Designing a Minibinder Against RimM

The target is RimM from Bacteroidota, a maturation factor that helps assemble the small ribosomal subunit. The site combines strands, loops and helices, with hydrophobic patches among many acidic residues. The binder has 90 residues and faces the site with four helices. All structures here are modelled, and every verdict on binding is a prediction drawn from scoring the modelled interface, not a measurement.

Target sequence: MNKNAGFILGKITKPFRYSGELILWMDVDDTRPYRGIKLIWLEIRKQLVPYSILKLKPHKDRFVVQLDGVNSEEAARELCAKDIYLPIAQLPVLKGNVFYFHEVPGWTAIDLATGMELGTIKRVLDHGPYPMLEVEQEGVDLILPLPENFKIEVDREKETLKVEVPEGLVDVFKNPGTRDDEEQADDIWSLEE

Starting binder sequence: SPDLQFAGQLKRMHDILFARYVKKGLSEDEAKRALAFMLFFFAKRQGVSNMYSLKYLEKLFTEAKKKFPDDPKIEEDLKEIRRKMKEAAQ

The predicted pose of the binder on its target:
């Protein structure tokens, strides 16, 4: 499995006892979808190496795992601090108006209030305090922030994401360099001096 | 001037989104921070690095830094903006 086909579940942190068991930390809000996993990949020397799980059980706020072929404390120590990967297909299927950022490239963005198509989602940008959609419409790039208090509607069957768009914003993206823009820029200089 | 027009476009986007964010319940400080990141990303996507736009973006990030001094992404982007300003000034 190549790294682009997987996601990081968490990390092997330390040995547990002396017979090759390990402490496994899951870096997720809900561990329930992953409690039955039978196969993990560890990143070793920049390659993903598969390990079969013989036993996985909760232990405090983490898990104790026994990996096939890891039968000594020395072998367990060699796997500590390694990142754990799972295939992207093993992410839980989301329902309702929540989505994974990697789900939506290629979907259609729609103005929630008007039903107007805004364009094709190129990617979700996770820089800053809120995610932002990069959307292309007829050669124009729209950047649409998604604050927590803005409504969204997800339709996975149609591959559409309806988002709130402030009135007038799309026109500003599509009509750069108007006379109003020059007047606004002059105001910037006046106010800041 | 195309450079002046683009800086004005950034300001129009800011004012439209700011009014909407505050109406939807974001604090003014949270709205200003979010807009600083959005507008800088938009300018980068357009390949724009003129001094009018960069000075406006520097103002936005400087104001955001005063209210959110512990946000490392603000400092990171502010350093990038200032580097671009030095390049534009030569």
């Amino acid at each position: 499995m190549n790294k682009n086909a997987g996601f990081i579940l968490g990390k092997i942190t330390k040995p547990f006892r002396y017979s090759g068991e390990l402490i496994l930390w899951m870096d997720v809000d809900d561990t329930r979808p992953y409690r039955g996993i039978k196969l993990i990949w560890l990143e070793i020397r920049k390659q993903l190496v598969p390990y079969s799980i013989l036993k996985l059980k909760p232990h405090k706020d983490r898990f104790v795992v026994q990996l096939d072929g890891v039968n000594s404390e020395e072998a367990a120590r060699e796997l500590c601090a390694k990142d754990i990967y799972l295939p992207i297909a093993q992410l839980p299927v989301l329902k309702g108006n929540v989505f994974y950022f990697h789900e939506v490239p290629g979907w259609t963005a729609i103005d929630l209030a008007t039903g107007m198509e805004l364009g094709t989602i190129k990617r979700v940008l996770d820089h800053g305090p809120y995610p932002m959609l990069e959307v292309e419409q007829e050669g124009v790039d729209l950047i649409l922030p998604l604050p927590e208090n803005f409504k969204i509607e997800v339709d996975r069957e149609k591959e559409t994401l309806k988002v709130e768009v402030p009135e007038g914003l799309v026109d500003v993206f599509k009509n750069p360099g108007t006379r109003d823009d020059e007047e606004q820029a002059d105001d910037i200089w006046s106010l800041e001096e | 001037s195309p450079d002046l027009q683009f800086a004005g476009q950034l300001k129009r986007m800011h004012d439209i989104l700011f009014a909407r964010y505050v109406k939807k319940g974001l604090s003014e400080d949270e709205a200003k921070r979010a807009l600083a990141f959005m507008l800088f990303f938009f300018a980068k996507r357009q390949g724009v690095s003129n001094m009018y736009s960069l000075k406006y973006l520097e103002k936005l990030f400087t104001e955001a830094k005063k209210k959110f001094p512990d946000d490392p992404k603000i400092e990171e982007d502010l350093k990038e903006i200032r580097r671009k300003m030095k390049e534009a000034a030569q």

Each mutant is made from the current lead, the best design so far, and compared with it. The starting binder is the first lead.

1. Problem: What happens when binder glutamine 9, in helix 1, changes to methionine? Solution: The mutation is predicted to weaken binding and is dropped. Gln9 hydrogen-bonds to the backbone of target Val172 and touches Pro176. Methionine rests against target Val172, Pro176 and Asp181 but cannot donate that bond, which may explain why the added packing does not pay.

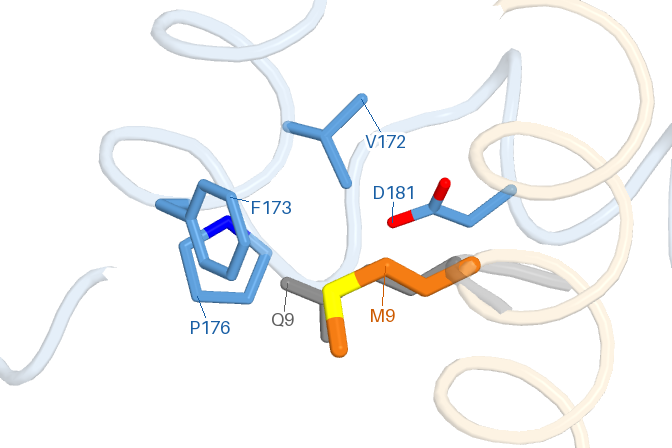
Glutamine 9 to methionine, with the old side chain gray, the new one orange, and target Val172, Phe173, Pro176 and Asp181 blue. In every panel, a dashed line is a polar contact in that particular model; the description keeps to bonds found in a majority of the models.

2. Problem: How does glycine 8 to arginine, also in binder helix 1, fare? Solution: This mutant scores above the starting binder and becomes the current lead. Glycine only grazes target Asp181, Gln184 and Ala185, whereas arginine hydrogen-bonds to the backbone of target Glu182. A long, positive side chain plausibly suits this acidic stretch, and replacing glycine may steady the helix. The gain comes even though binder Gln5 loses its own bond to Glu182.

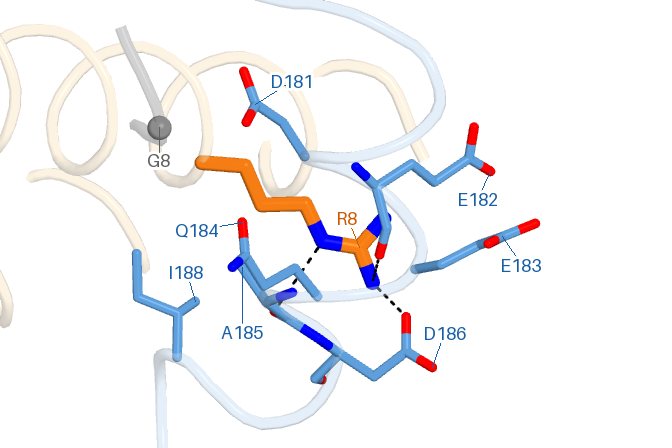
Glycine 8 to arginine, beside target Asp181, Glu182, Gln184 and Ala185.

3. Problem: What follows from pairing lysine 24 to glutamate in binder helix 1 with phenylalanine 41 to tyrosine in helix 2? Solution: The pair is inferior by the score, so neither is kept. Tyr41 retains the contact with target Leu125, adds Ile143 and hydrogen-bonds to Glu134. Glu24 stays on target Phe150 but leaves Val165 and Pro166, and brings its negative charge near Glu164. That repulsion may outweigh the new bond, though neither mutation is tested alone.

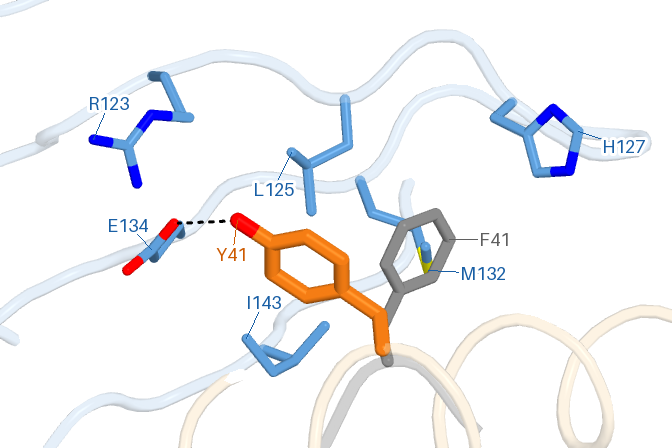
Phenylalanine 41 to tyrosine, with target Leu125, Glu134 and Ile143.

4. Problem: What is the effect of phenylalanine 42 to tyrosine in binder helix 2? Solution: It is predicted to weaken binding greatly, and Phe42 stays. The ring still meets target Phe173 and now reaches Ile143, while binder Arg12 loses its salt bridge to target Asp181. A likely cost is placing a hydroxyl among hydrophobic side chains with no hydrogen-bond partner.

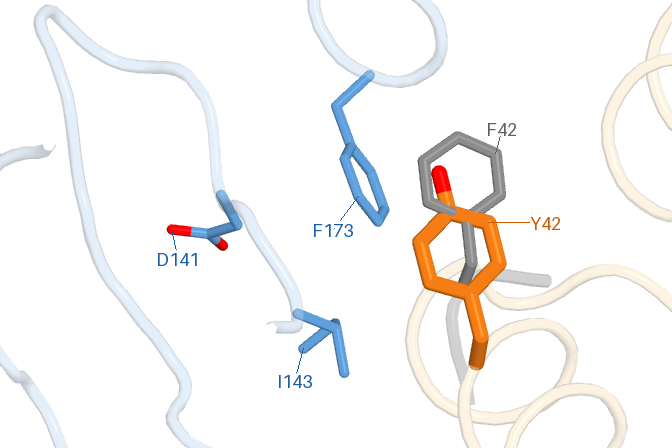
Phenylalanine 42 to tyrosine, near target Asp141, Ile143 and Phe173.

5. Problem: How does alanine 34 to tyrosine, in binder helix 2, compare? Solution: It scores below the current lead and is set aside. Alanine touches target Tyr130, and tyrosine extends that contact to Pro145 and Pro147. However, binder Phe37 comes away from target Met132, suggesting that so large a ring disturbs the packing next to it.

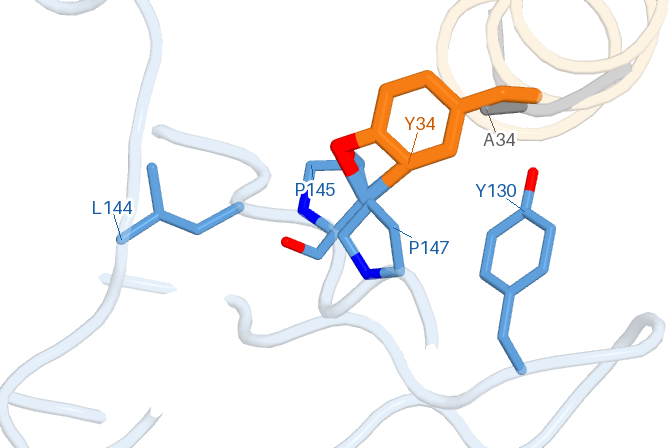
Alanine 34 to tyrosine, with target Tyr130, Pro145 and Pro147.

6. Problem: What comes of phenylalanine 41 to methionine in binder helix 2 together with lysine 73 to glutamate in helix 4? Solution: The pair is predicted to strengthen binding, and both join Arg8 in the current lead. Lys73 merely lies against target His127 and Gly128, while Glu73 also hydrogen-bonds to His127 and the Gly128 backbone. Flexible Met41 keeps target Leu125 and adds Ile143, and binder Glu30 gains a hydrogen bond to target Tyr130. Better anchoring of this target loop is a reasonable explanation, but the credit cannot be divided between the mutations.

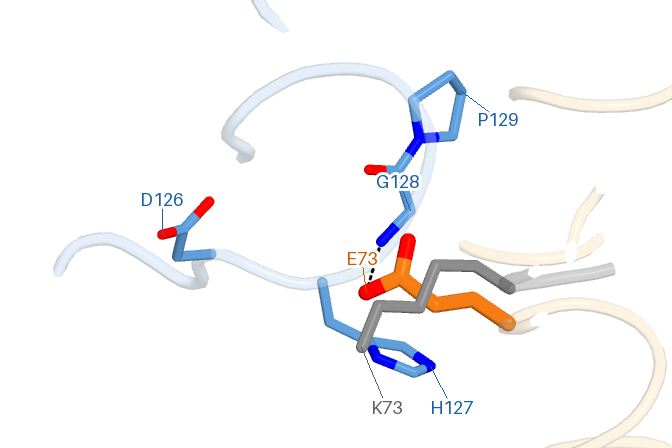
Lysine 73 to glutamate, beside target Asp126, His127, Gly128 and Pro129.

7. Problem: What does arginine 20 to phenylalanine do in binder helix 1? Solution: By the score this mutant is inferior, and the current lead stands. Arginine's hydrogen bond to the backbone of target Glu167 gives way to ring contacts with Pro145, Phe150, Glu164 and Pro166. The binder shifts, and its Leu4 and Arg8 part from target Trp189. The local packing seems to come at the expense of the other end of the helix.

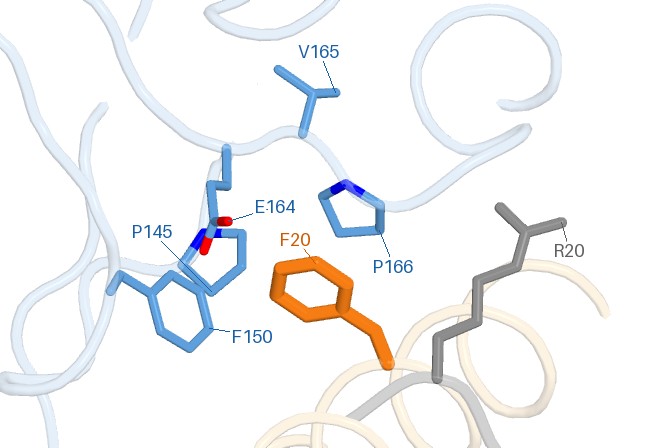
Arginine 20 to phenylalanine near target Pro145, Phe150 and Pro166, with the old binder laid onto the new pose.

8. Problem: Where does tyrosine 56 to phenylalanine, in binder helix 3, rank? Solution: It scores about level with the current lead and is not adopted. Tyr56 leans on target Trp189, whereas phenylalanine finds no lasting partner. This particular contact, and the hydroxyl, therefore appear to contribute little.

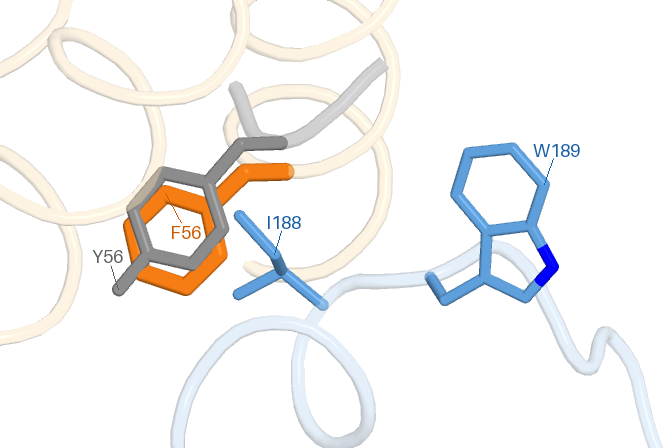
Tyrosine 56 to phenylalanine, with target Ile188 and Trp189.

9. Problem: What results from alanine 7 to leucine in binder helix 1? Solution: Binding is predicted to weaken, so Ala7 remains. Alanine sits against target Trp189, but leucine meets Ile188 instead, and binder Leu4 and Arg8 also lose Trp189. A small side chain here probably leaves room for the tryptophan to settle against the helix.

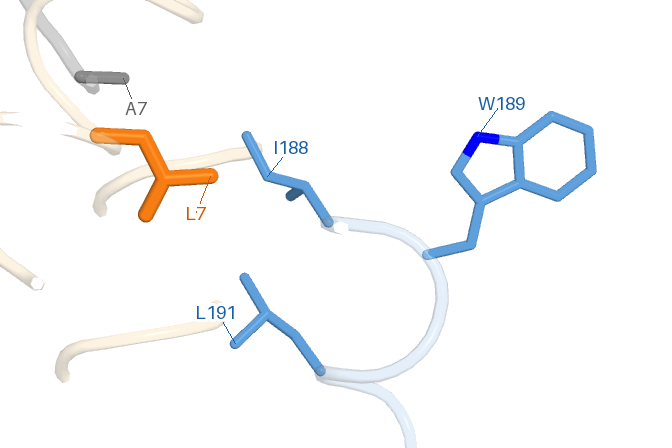
Alanine 7 to leucine, near target Ile188, Trp189 and Leu191.

10. Problem: How does the score respond to methionine 41 to glutamate in binder helix 2? Solution: It is essentially unchanged, and Met41 is retained. Glutamate touches target Leu125 and Ile143 just as methionine does. Its methylene groups may supply the packing while the charged tip remains in water, which would make this a fairly tolerant position.

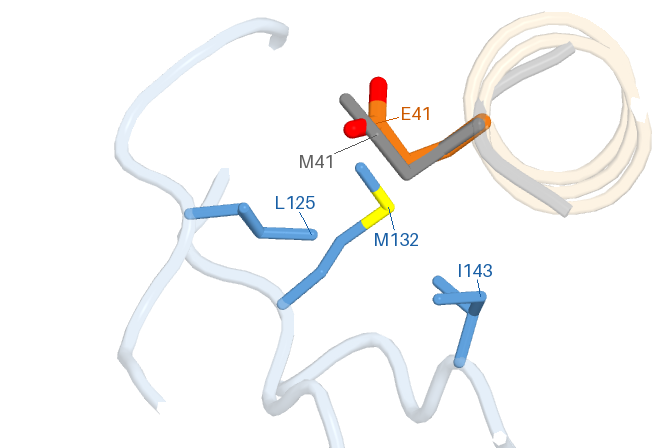
Methionine 41 to glutamate, with target Leu125, Met132 and Ile143.

11. Problem: What about leucine 26 to glutamate, in the loop between binder helices 1 and 2? Solution: The mutant scores far below the current lead and is discarded. Leucine nestles against target Pro147 and Phe150. Glutamate gives up both for a hydrogen bond to target Tyr130, and the binder moves on the site. A carboxylate is apparently a poor substitute for hydrophobic cover of those rings.

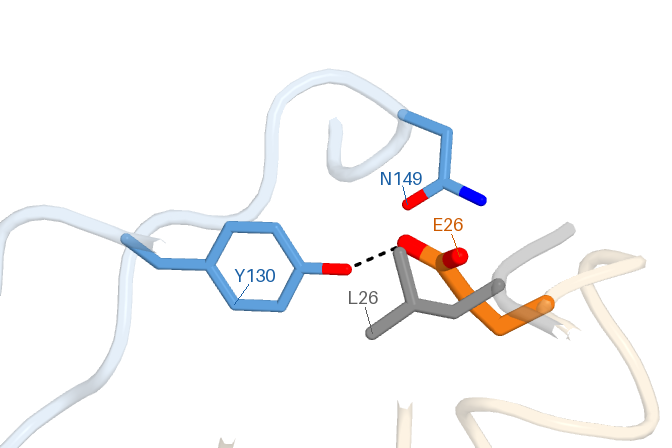
Leucine 26 to glutamate near target Tyr130 and Asn149, with the old binder superimposed on the new pose.

12. Problem: How does methionine 13 to leucine perform in binder helix 1? Solution: It is inferior by the score, and Met13 stays. Methionine spans target Val172, Phe173 and Pro176, while leucine holds the first two and misses Pro176. Both are hydrophobic, so the reach and flexibility of the unbranched chain probably make the difference.

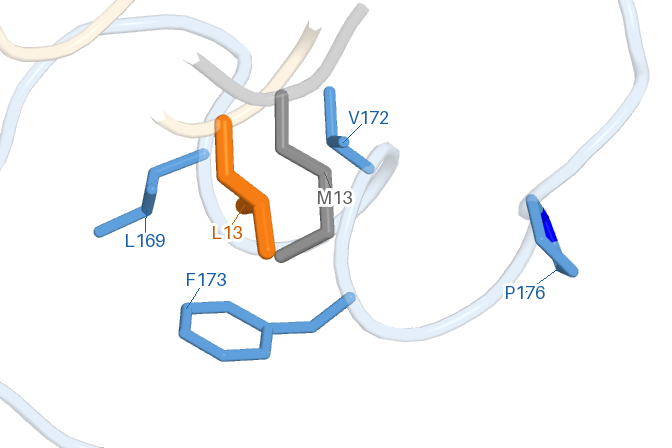
Methionine 13 to leucine, beside target Val172, Phe173 and Pro176.

13. Problem: What happens when glutamine 5 to arginine accompanies arginine 20 to phenylalanine, both in binder helix 1? Solution: The combination is predicted to weaken binding and is not kept. Gln5 has no stable partner, whereas Arg5 touches target Pro176 and Gly177 and forms a salt bridge with Glu182. Phe20 again trades the bond to target Glu167 for packing around Phe150. As with Phe20 alone, the binder shifts and helix 1 loses contacts with target Trp189, a cost the salt bridge seems unable to repay.

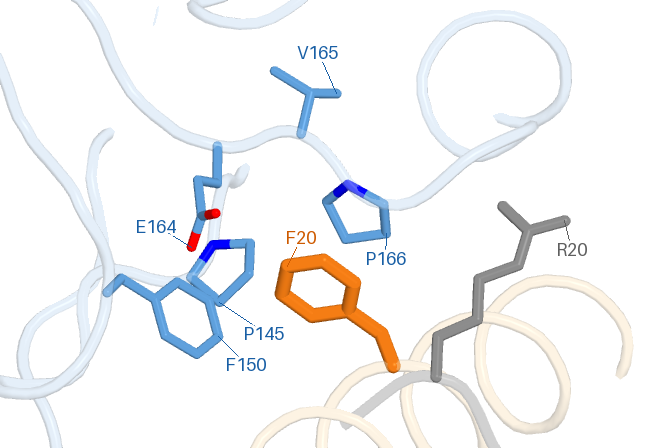
Arginine 20 to phenylalanine near target Phe150, Val165 and Pro166, with the old binder overlaid on the new pose.

14. Problem: What if arginine 20 to phenylalanine comes with alanine 34 to valine in binder helix 2? Solution: This mutant roughly ties with the current lead, which stays in place. Phe20 exchanges the bond to target Glu167 for contacts with Phe150 and Glu164 through Pro166. Valine sits against target Tyr130 and Pro145, which alanine only brushes. Because Phe20 alone scores below the current lead, valine seems to compensate, perhaps by filling a space too small for tyrosine. Its effect without Phe20 is untested.

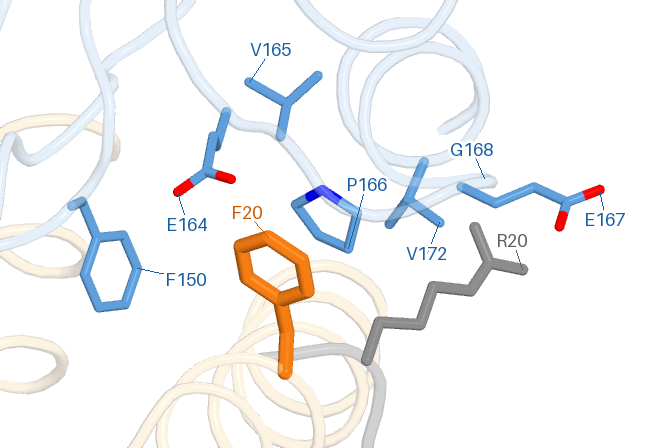
Arginine 20 to phenylalanine, with target Phe150, Glu164, Pro166 and Glu167.

15. Problem: What is the outcome of methionine 38 to threonine in binder helix 2? Solution: It is far inferior by the score, and Met38 is retained. Methionine bridges target Ile143, Pro145 and Phe173. Threonine keeps Pro145 and picks up target Met132 but loses the other two. The short, polar side chain probably cannot fill the hydrophobic space between the target's strand and helix, and its branching is less suited to a helix.

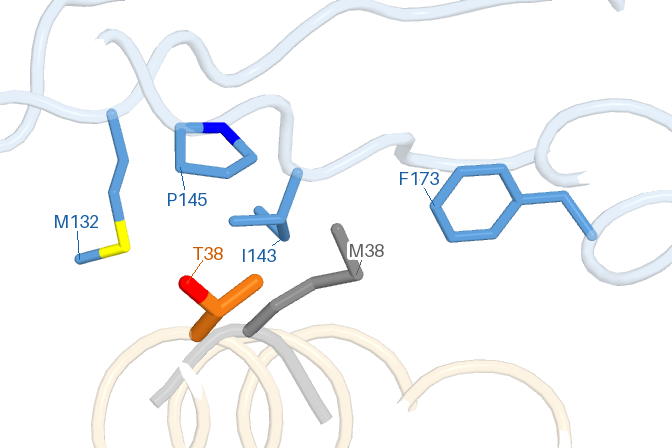
Methionine 38 to threonine, among target Met132, Ile143, Pro145 and Phe173.

16. Problem: How do isoleucine 16 to alanine and arginine 20 to isoleucine fare together in binder helix 1? Solution: They are predicted to weaken binding sharply, and both are dropped. Position 16 only skims target Val172 before and after. Ile20 touches target Pro166 and Gly168 but cannot replace arginine's hydrogen bond to Glu167. Since mutant 14 loses that bond without a net penalty, these contacts do not explain so large a fall, and neither mutation can be singled out.

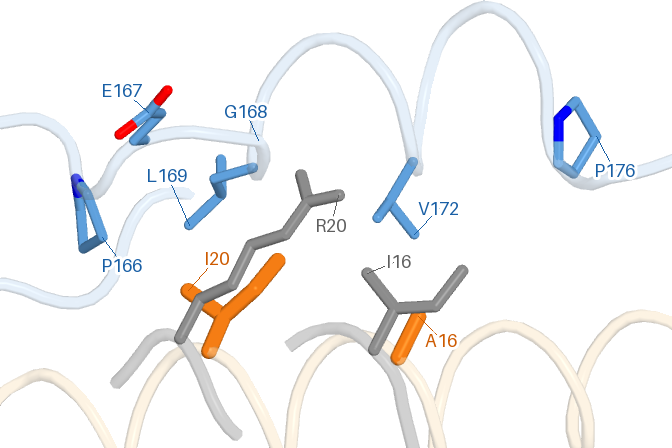
Isoleucine 16 to alanine and arginine 20 to isoleucine, with target Pro166, Glu167, Gly168 and Val172.

17. Problem: What follows from methionine 13 to isoleucine plus tyrosine 21 to leucine in binder helix 1? Solution: The pair scores far below the current lead and is not carried forward. Ile13, like leucine there, keeps target Val172 and Phe173 but misses Pro176. Tyr21 covers target Pro145, Phe150 and Pro166, of which Leu21 reaches only Phe150. Thinner packing at both positions is the likely cause, though their shares are unknown.

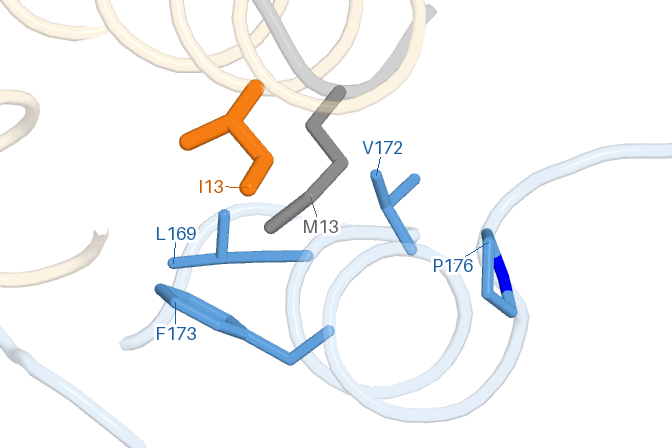
Methionine 13 to isoleucine, near target Leu169, Val172, Phe173 and Pro176.

The best design overall is mutant 6, which carries glycine 8 to arginine, phenylalanine 41 to methionine and lysine 73 to glutamate. It scores far above the starting binder, and its interface is predicted with confidence.

Final binder sequence: SPDLQFARQLKRMHDILFARYVKKGLSEDEAKRALAFMLFMFAKRQGVSNMYSLKYLEKLFTEAKKKFPDDPEIEEDLKEIRRKMKEAAQ

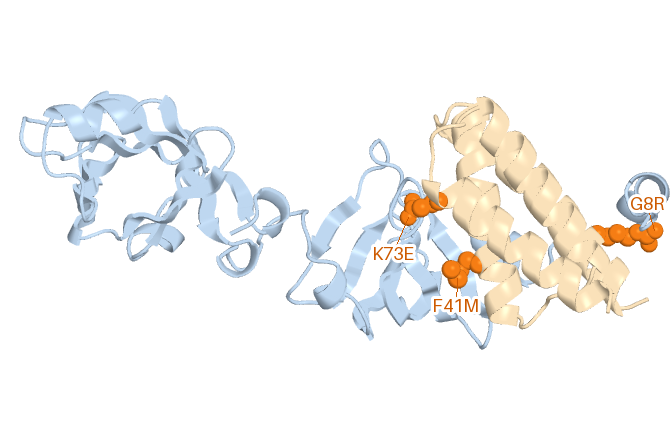
The final complex, with the target pale blue, the binder pale orange and the side chains that differ from the start as orange spheres.

The predictions favor a closely fitted hydrophobic center. Binder positions 13 and 38 do best with long, unbranched methionines, the first spanning target Val172, Phe173 and Pro176 and the second Ile143, Pro145 and Phe173. Binder Phe42 supplies a nonpolar ring against target Phe173, and binder Leu26 covers target Pro147 and Phe150. A broad aromatic at binder position 21 probably helps too, though it is changed only in a pair.

Around that center, the models favor polar anchors: binder Arg8 by the acidic helix around target Glu182, binder Arg20 at the backbone of target Glu167, and binder Glu73, introduced together with Met41, at target His127 and Gly128. A small residue at binder position 7 appears to leave room for target Trp189. Binder position 41 tolerates glutamate, and position 56 phenylalanine.

The changes to avoid, by these predictions, are polar groups at binder positions 26, 38 and 42, branched replacements at 13, added bulk at 7, a large ring at 34, and possibly a negative charge at 24. Extra contacts at one position are no assurance of a better score, especially when they loosen the fit elsewhere.